Researcher: The target is a putative GCN5-like N-acetyltransferase from Peptoclostridium: MLSKGEKTLIRRMEREDVDAMVTWPPYEDPLLKDYSFPQFTHGERDVWYGIKNSGLKKCFTVLTISGEVIGYISLRNVNIFSKKAEMGIVFSPKYVDAGYGRDAIKAFLDYYFNGMKYKKLVLRVAAFNRRAYRCYLACGFKYVDKSYMKVNIKKSDIPKDEEFKREKVFIKRGDKIKALFYRMEIST

The starting binder is this nanobody: QVKLQQSGGGLVQPGGSLRLSCAASESISSNDYFGWYRQAPGNQRELVATITSFGSANYADSVKGRFTISRDNAKNTVYLQMNNLEPGDTAVYYCNLYKETHFDGIYAYWGQGTQVTVSS

Structure prediction before any mutation:
């Protein structure tokens, strides 16, 4: 075990954890469907695990205290000289609103800065994912900049939300939908 | 959206050879994986072969030594060379592409399918 929070445990990901992740229910919100873990065949699970753990990339499993696999944290764009990396994080929909995300991120940051002795951690978050953005702020991440990125979201699934319109969270150019993403970072 | 356009396939006698092609509409990155899958009537889709952008390949046991996956990065195209074909290789063959996203997801994109029929 690499780190422990109040509700969560963090360890290096094992291939068998992917077998647990394929059992997660999908996100019901069409804006969040890309965070749903796919129902991979065993061969596809091997491919996914290999992709996420190739080269300098590393993945970590998030578990409940009772040992249930509830999420993962990935590191990519790892720079061993500047001690910087980019974080991804995904949770089962069953655990998104009960403080598990914040607890896991804080536990991981302790390991990342104090165990790995890295200096900066970067992430990107979609502006439409407001809970995640607020969660990262609460964990000490700071806003850096923003950009628009292509998303696989249907025009009909874009909410008629006045704040989304005012902030231009979604833009359309021809047949393509782009969404606003924030880049955030935390340093020692 | 990435589009995958397949070509090749057809009817061949046992022991024959075919080459399947699958072209991606967008450039592929160092984190992207191509795969070939097949589905016979009444069966689940099964993995046949995968290849990383670095050229590292894996094969199902049933095709090892007979099939070769390869890629041409300049053309954003993956190939499946099928040699010593057997009637059990008869299926619709699908290419797919796994792409990492900026929000840590992995999208799977599928080609339209190509029929391969091996019969005497």
């Amino acid at each position: 075990m690499l780190s422990k929070g109040e509700k969560t445990l963090i360890r290096r990901m094992e291939r068998e954890d992917v077998d647990a992740m394929v059992t997660w229910p999908p996100y019901e919100d069409p804006l969040l469907k890309d965070y749903s873990f796919p129902q991979f065949t065993h061969g596809e699970r091997d491919v996914w695990y290999g992709i996420k753990n190739s080269g300098l990339k590393k993945c970590f499993t998030v578990l409940t205290i009772s040992g249930e696999v509830i999420g993962y944290i990935s590191l990519r764009n790892v720079n061993i000289f500047s001690k910087k990396a980019e974080m991804g994080i995904v949770f089962s929909p069953k655990y998104v609103d009960a403080g598990y995300g914040r607890d896991a991120i804080k536990a991981f940051l302790d390991y990342y800065f104090n165990g790995m002795k890295y200096k900066k951690l970067v992430l990107r978050v979609a502006a439409f994912n407001r809970r995640a953005y607020r969660c990262y702020l609460a964990c000490g991440f700071k806003y850096v900049d923003k950009s628009y990125m292509k998303v696989n979201i249907k025009k009909s699934d874009i909410p008629k939300d006045e704040e989304f319109k005012r902030e231009k969270v979604f833009i359309k150019r021809g047949d393509k939908i782009k969404a606003l993403f924030y880049r955030m970072e935390i340093s020692t | 959206q990435v589009k995958l356009q397949q070509s090749g396939g057809g009817l061949v006698q046992p022991g024959g050879s075919l080459r399947l092609s699958c072209a991606a509409s967008e450039s592929i990155s160092s984190n992207d994986y191509f795969g070939w899958y097949r589905q016979a009537p009444g069966n689940q889709r099964e993995l046949v072969a995968t290849i990383t952008s670095f050229g590292s390949a894996n094969y199902a046991d049933s095709v090892k030594g007979r099939f070769t996956i390869s890629r041409d990065n300049a053309k954003n195209t993956v190939y499946l060379q099928m040699n010593n074909l057997e009637p059990g290789d008869t299926a619709v063959y699908y290419c797919n592409l796994y792409k990492e996203t900026h929000f840590d997801g992995i999208y799977a994109y599928w080609g339209q399918g190509t029929q391969v029929t091996v019969s005497s």

Numbering runs sequentially along each chain, without an antibody scheme. Where does the nanobody sit?

Modeller: Its framework and CDRs meet a target helix bearing E44, V47, W48, I51 and K52. CDR3 also reaches the target's D34 and Y35, and strands carrying Y72, S74, R76, M149 and F181. All structures and outcomes here are computed predictions, untested by experiment.

Researcher: The first round is S53G/N58K, in CDR2. What happens?

Modeller: Neither original residue keeps contact with the target. The variant is superior by the score and becomes the working design. The new residues also stay clear, and the binder's Y98 loses touch with target E44, so contacts do not explain the gain.

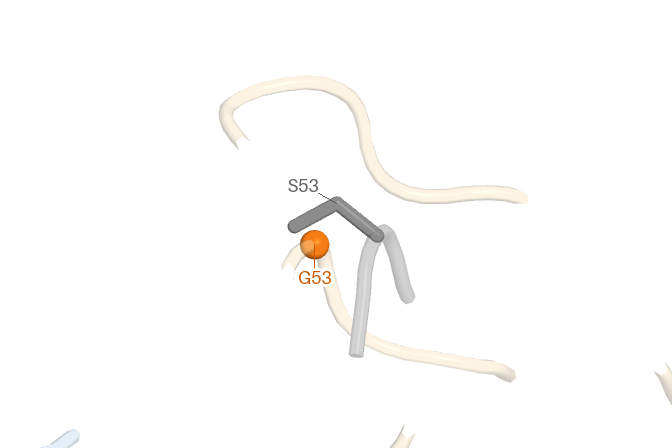
S53G is shown with no target residue near enough to draw; close-ups use gray for old side chains, orange for new and blue for the target. These views use one predicted model apiece and draw its polar contacts as dashes; the text goes by what most predictions agree on, which may be fewer bonds.

Researcher: What about D104F/G105R, in CDR3?

Modeller: D104 forms salt bridges with target K52 and R76 and hydrogen bonds with Y72 and S74, while G105 has no lasting partner. The score is about level, so the working design stands. F104 keeps the backbone hydrogen bonds to K52 and Y72 and lies against the strands, and R105 reaches the target's K33 backbone and D34. These contacts may offset the lost salt bridges.

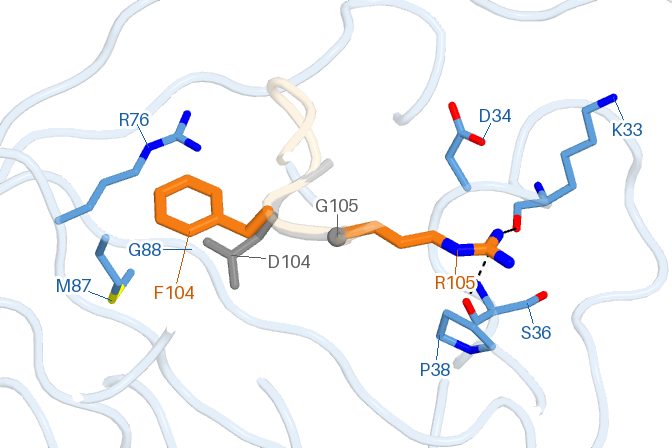
D104F/G105R is shown with target residues including K33, D34, R76 and G88.

Researcher: And Y98D/G105S?

Modeller: Y98, in CDR3, rests on the target's V47 and I51, and G105 is still unengaged. This pair is far inferior by the score and is dropped. No reliable binding arrangement is predicted. Putting a charge against hydrophobic side chains is a plausible cause, though the serine's share is unknown.

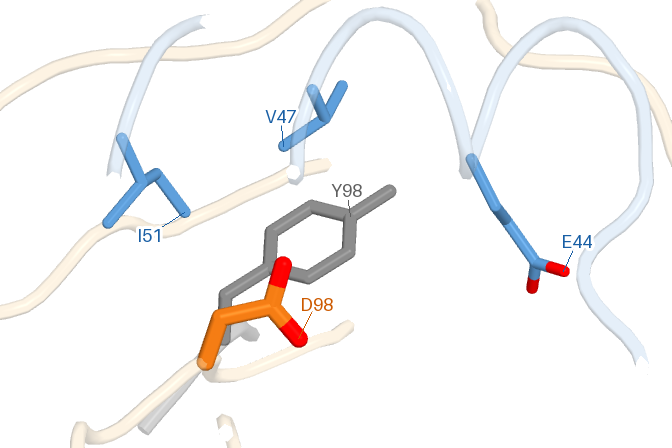
Y98D is shown with target E44, V47 and I51.

Researcher: How does Y98D/D104N fare?

Modeller: It replaces that same ring, along with the aspartate that pairs with target K52 and R76. By the score it is far inferior, again without a dependable placement. Y98D is common to both setbacks and is the likelier culprit, especially as the earlier variant with F104 holds level without the charge.

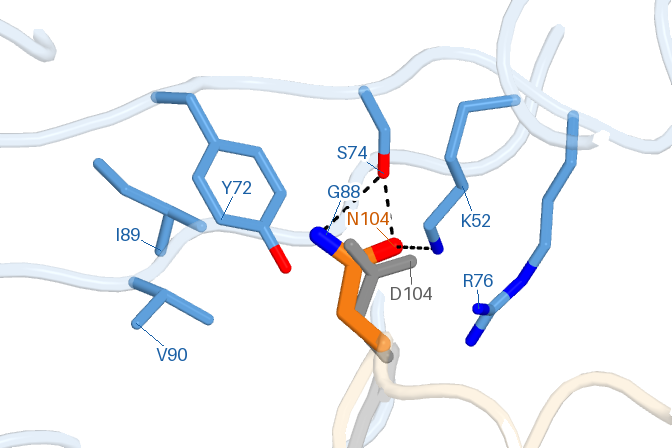
D104N is shown with target residues including K52, Y72, S74 and R76.

Researcher: Next comes D104G/G105T.

Modeller: This removes the aspartate's side-chain network and adds a side chain where glycine has no partner. The result is superior by the score, and both changes are carried forward. G104 keeps a backbone hydrogen bond to target K52. T105 bonds to the target's D34 backbone and nestles against D34 and Y35, while the binder's Y98 gains target F40. Glycine's flexibility may help seat the threonine, but their effects are not separated.

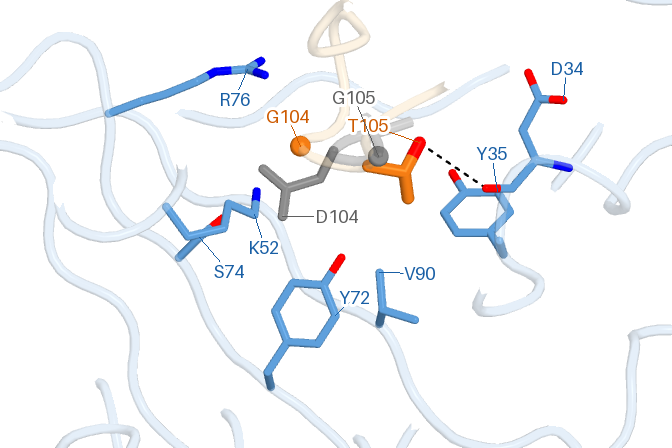
D104G/G105T is shown with target residues including D34, Y35, K52 and R76.

Researcher: What does T105G/I106M do?

Modeller: T105 holds target D34 and Y35, and I106 sits against target W48, I51 and K52. The score hardly moves, and neither change is kept. G105 only grazes the target, but M106 retains W48 and I51, and the binder's F103 gains a backbone hydrogen bond to target I89. The loop seems to compensate by settling differently.

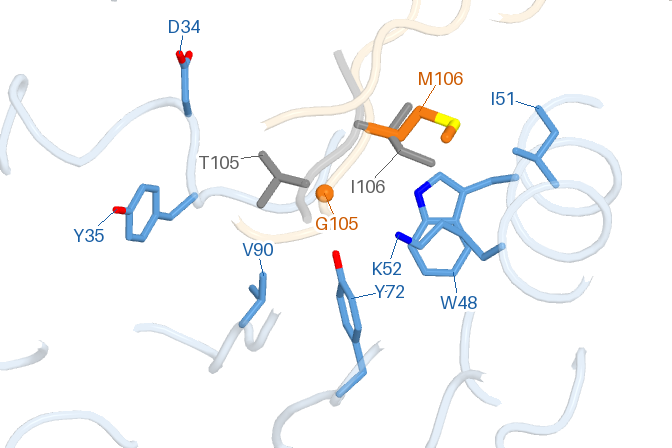
T105G/I106M is shown with target residues including D34, Y35, W48 and I51.

Researcher: And Y33M/Y98I?

Modeller: Y33, in CDR1, touches target I51 and hydrogen-bonds to target S54. Y98 covers the target's F40, V47 and I51. The variant scores as far inferior and is discarded, with no trustworthy complex predicted. Isoleucine is hydrophobic, so position 98 may need the ring's breadth as well, although Y33M could contribute.

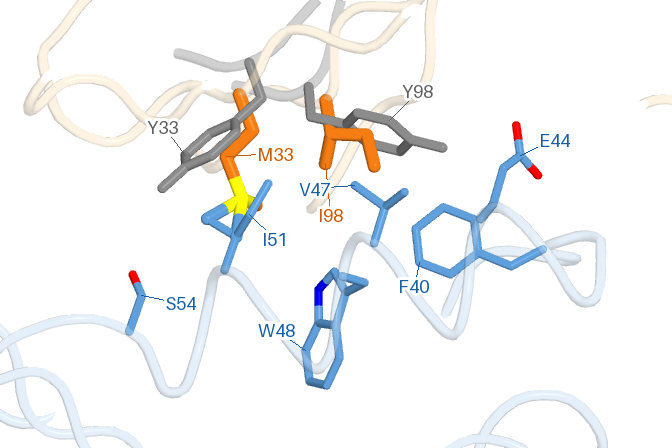
Y33M/Y98I is shown with target residues including F40, V47, I51 and S54.

Researcher: What about Y33E/F103P?

Modeller: Besides Y33 beside target I51 and S54, this replaces F103, which lies among target D34, Y35 and F181. The score puts it far below the working design. E33 still meets I51, but P103 merely brushes target G88 and R124, and the binder's E100 trades its salt bridges with target K52 and K57 for one with R76. Proline may distort the loop while vacating the aromatic patch, and the glutamate may also cost something.

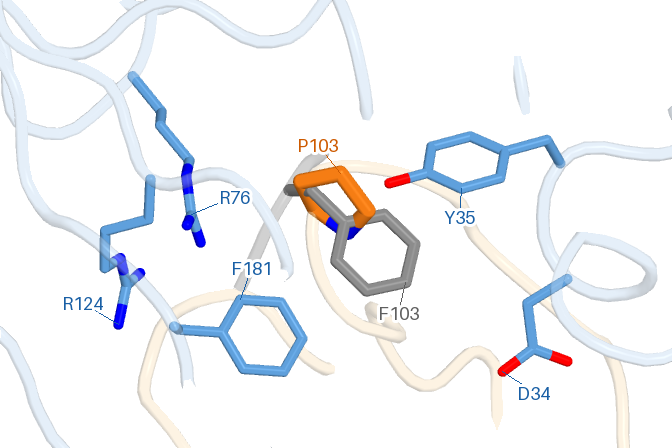
F103P is shown with target D34, Y35, R76, R124 and F181.

Researcher: Then Y33T/H102P?

Modeller: Y33 has those same partners, while H102 touches target M149 and hydrogen-bonds through its backbone to target R76. The score rates this superior, making it the working design. T33 keeps I51, so the tyrosine appears dispensable. P102 keeps the old contacts and adds target F181, and the binder's E100 gains a salt bridge to R76. Proline may steady the loop here, though neither change is tested alone.

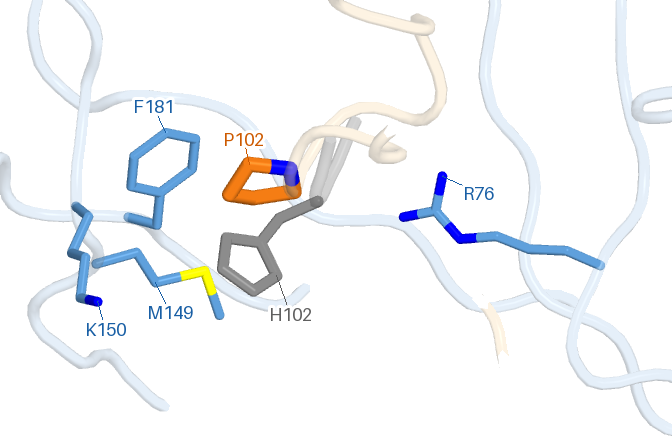
H102P is shown with target R76, M149, K150 and F181.

Researcher: How about P102T/F103N?

Modeller: P102 rests on target M149 and F181, and F103 on D34, Y35 and F181. The pair is comparable by the score and is not adopted. T102 meets target R124 and F181 and keeps the backbone bond to R76, while N103 hydrogen-bonds to Y35. A polar contact can apparently stand in for the ring in this combination.

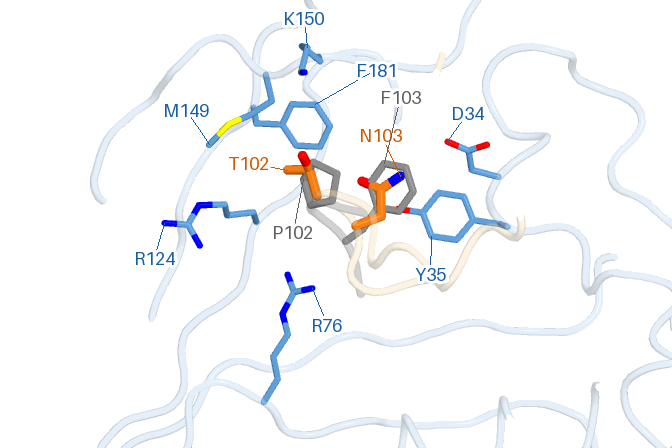
P102T/F103N is shown with target residues including Y35, R124, M149 and F181.

Researcher: And P102V/Y107D?

Modeller: P102 sits as before, and Y107 now leans on and hydrogen-bonds to target N152. Little changes in the score, so the working design remains. V102 preserves the M149 and F181 contacts without the R76 bond, and D107 has no regular partner. That suggests valine can fill proline's place and the tyrosine contributes little.

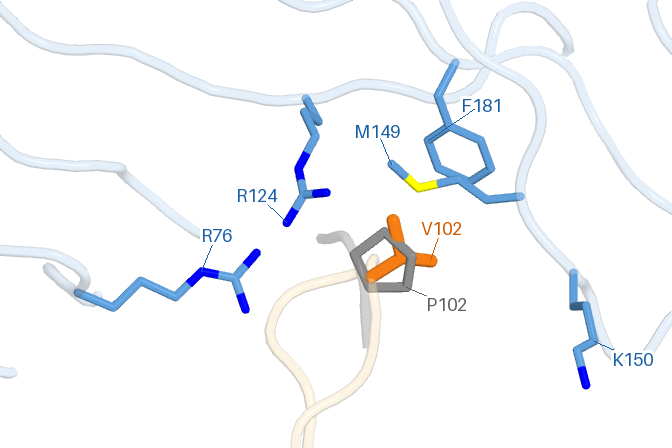
P102V is shown with target residues including R76, M149 and F181.

Researcher: What follows from T105N/I106F?

Modeller: T105 contacts the target's D34 backbone and Y35, and I106 its W48, I51 and K52. By the score this is far inferior, and it is set aside. N105 turns to W48. F106 keeps isoleucine's partners, but the binder's R45 and E100 lose salt bridges to target E44 and K52, respectively. The bulkier ring may shift the nanobody, or asparagine may misdirect the loop.

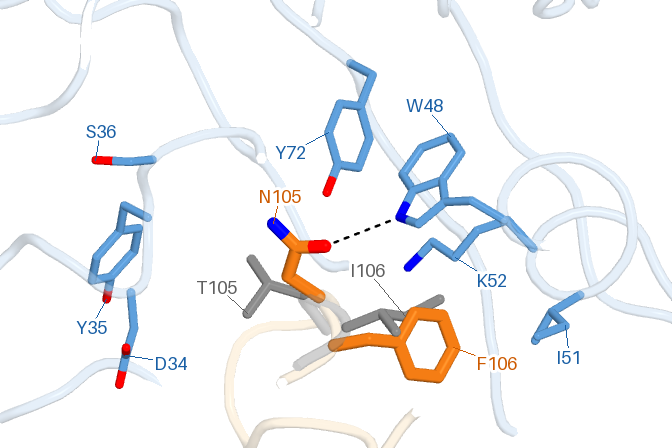
T105N/I106F is shown with target residues including D34, Y35, W48 and K52.

Researcher: And T105D/I106D?

Modeller: The threonine by target D34 and the isoleucine by target W48 and I51 both become acids. This too is far inferior by the score, and no convincing pose emerges. D105 may be repelled by D34, while D106 would put a charge on a largely hydrophobic surface.

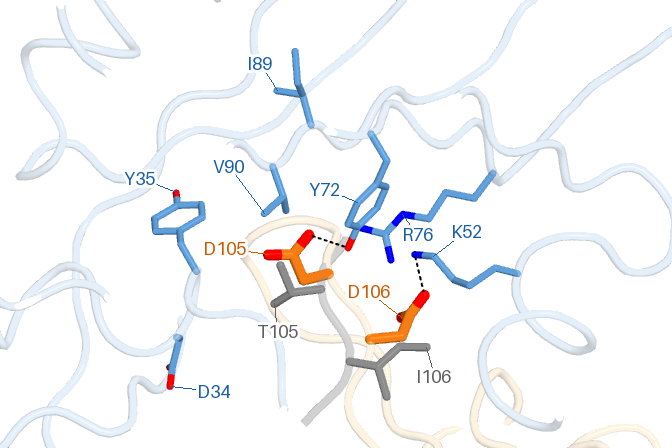
T105D/I106D is shown with target residues including D34, Y35, K52 and R76.

Researcher: What about T33N/T50N?

Modeller: T33 touches target I51, and T50, in CDR2, touches target V47. The score is essentially unchanged, and the threonines stay. Each asparagine keeps its predecessor's partner, suggesting that these spots accept modest polar side chains.

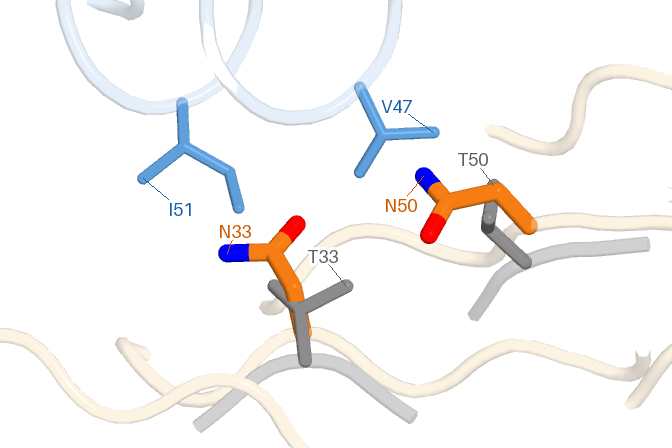
T33N/T50N is shown with target V47 and I51.

Researcher: How does P102T/G104D compare?

Modeller: P102 lies against target M149 and F181, and G104 bonds through its backbone to target K52. It roughly ties by the score and is not kept. T102 retains both hydrophobic partners. D104 regains salt bridges to target K52 and R76, but the binder's E100 loses its own to the same residues. The acids may compete, leaving no net benefit.

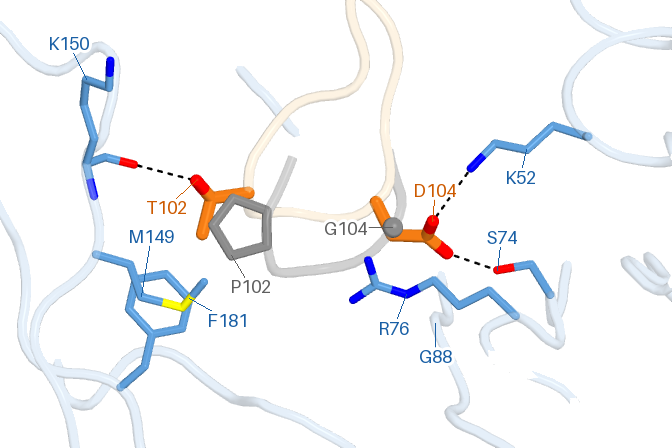
P102T/G104D is shown with target residues including K52, R76, M149 and F181.

Researcher: And S29R/F103W?

Modeller: S29, in CDR1, stays off the target, while F103 meets target D34, Y35 and F181. This variant is superior by the score and takes over as the working design. R29 also stays clear. W103 spans Y35, M149 and F181, and the binder's Y98 and G104 gain hydrogen bonds to the target's E44 backbone and Y72, respectively, though some others disappear. The larger ring probably fills the patch better, but arginine's contribution cannot be excluded.

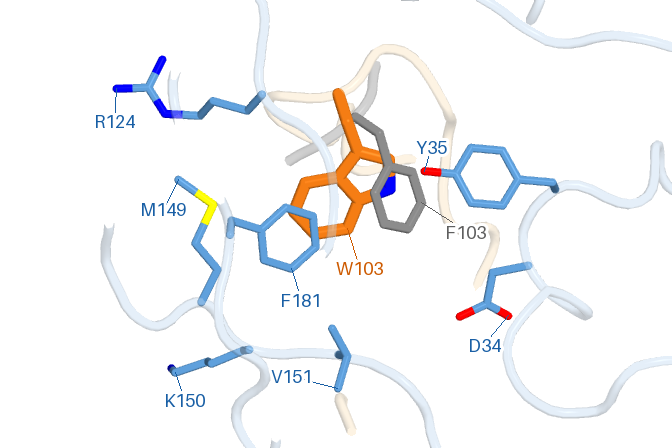
F103W is shown with target residues including Y35, M149, V151 and F181.

Researcher: What does S56I/E100S give?

Modeller: S56, in CDR2, has no consistent partner, whereas E100 pairs with target K52 and K57. The score finds it inferior, so it is dropped. I56 remains clear, S100 only skims target I51, and the binder's G104 loses its bond to target Y72. Losing the acid beside the lysines is the likely cause.

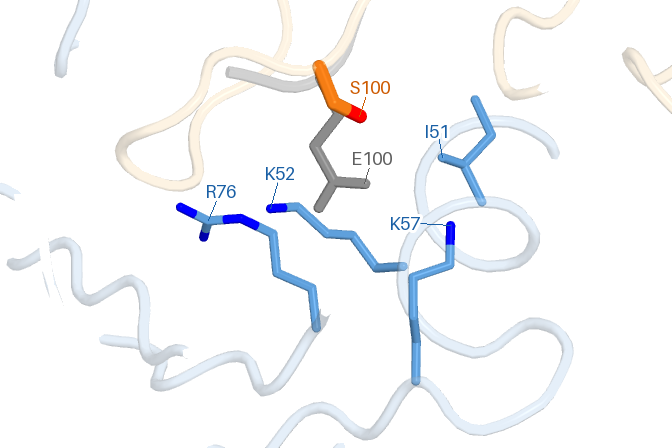
E100S is shown with target I51, K52, K57 and R76.

Researcher: Which design is best overall?

Modeller: The one carrying S29R/Y33T/S53G/N58K/H102P/F103W/D104G/G105T. It is far superior to the start by the score, and its interface is predicted with confidence: QVKLQQSGGGLVQPGGSLRLSCAASESIRSNDTFGWYRQAPGNQRELVATITGFGSAKYADSVKGRFTISRDNAKNTVYLQMNNLEPGDTAVYYCNLYKETPWGTIYAYWGQGTQVTVSS

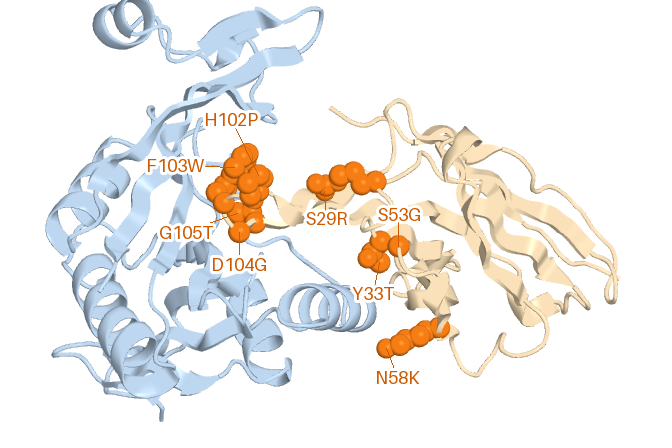
The final complex is shown with the target pale blue, the binder pale orange and the changed side chains as orange spheres.

Researcher: What does this target want from a binder?

Modeller: The predictions favor hydrophobic cover of the target's V47, W48 and I51, supplied by the binder's aromatic Y98 and aliphatic I106. They favor an acid at binder position 100, facing target K52 and K57, and tryptophan at 103 across target Y35, M149 and F181, with a compact residue such as proline at 102. Binder position 104 works through backbone hydrogen bonds and needs no charge, and glycine there pairs well with threonine at 105. Positions 33, 50 and 107 appear more forgiving.

Because the changes come in pairs, the cautions are inferences: avoid replacing the binder's Y98, removing its E100, putting proline at 103, or placing acids or the bulkier asparagine and phenylalanine pair at 105 and 106.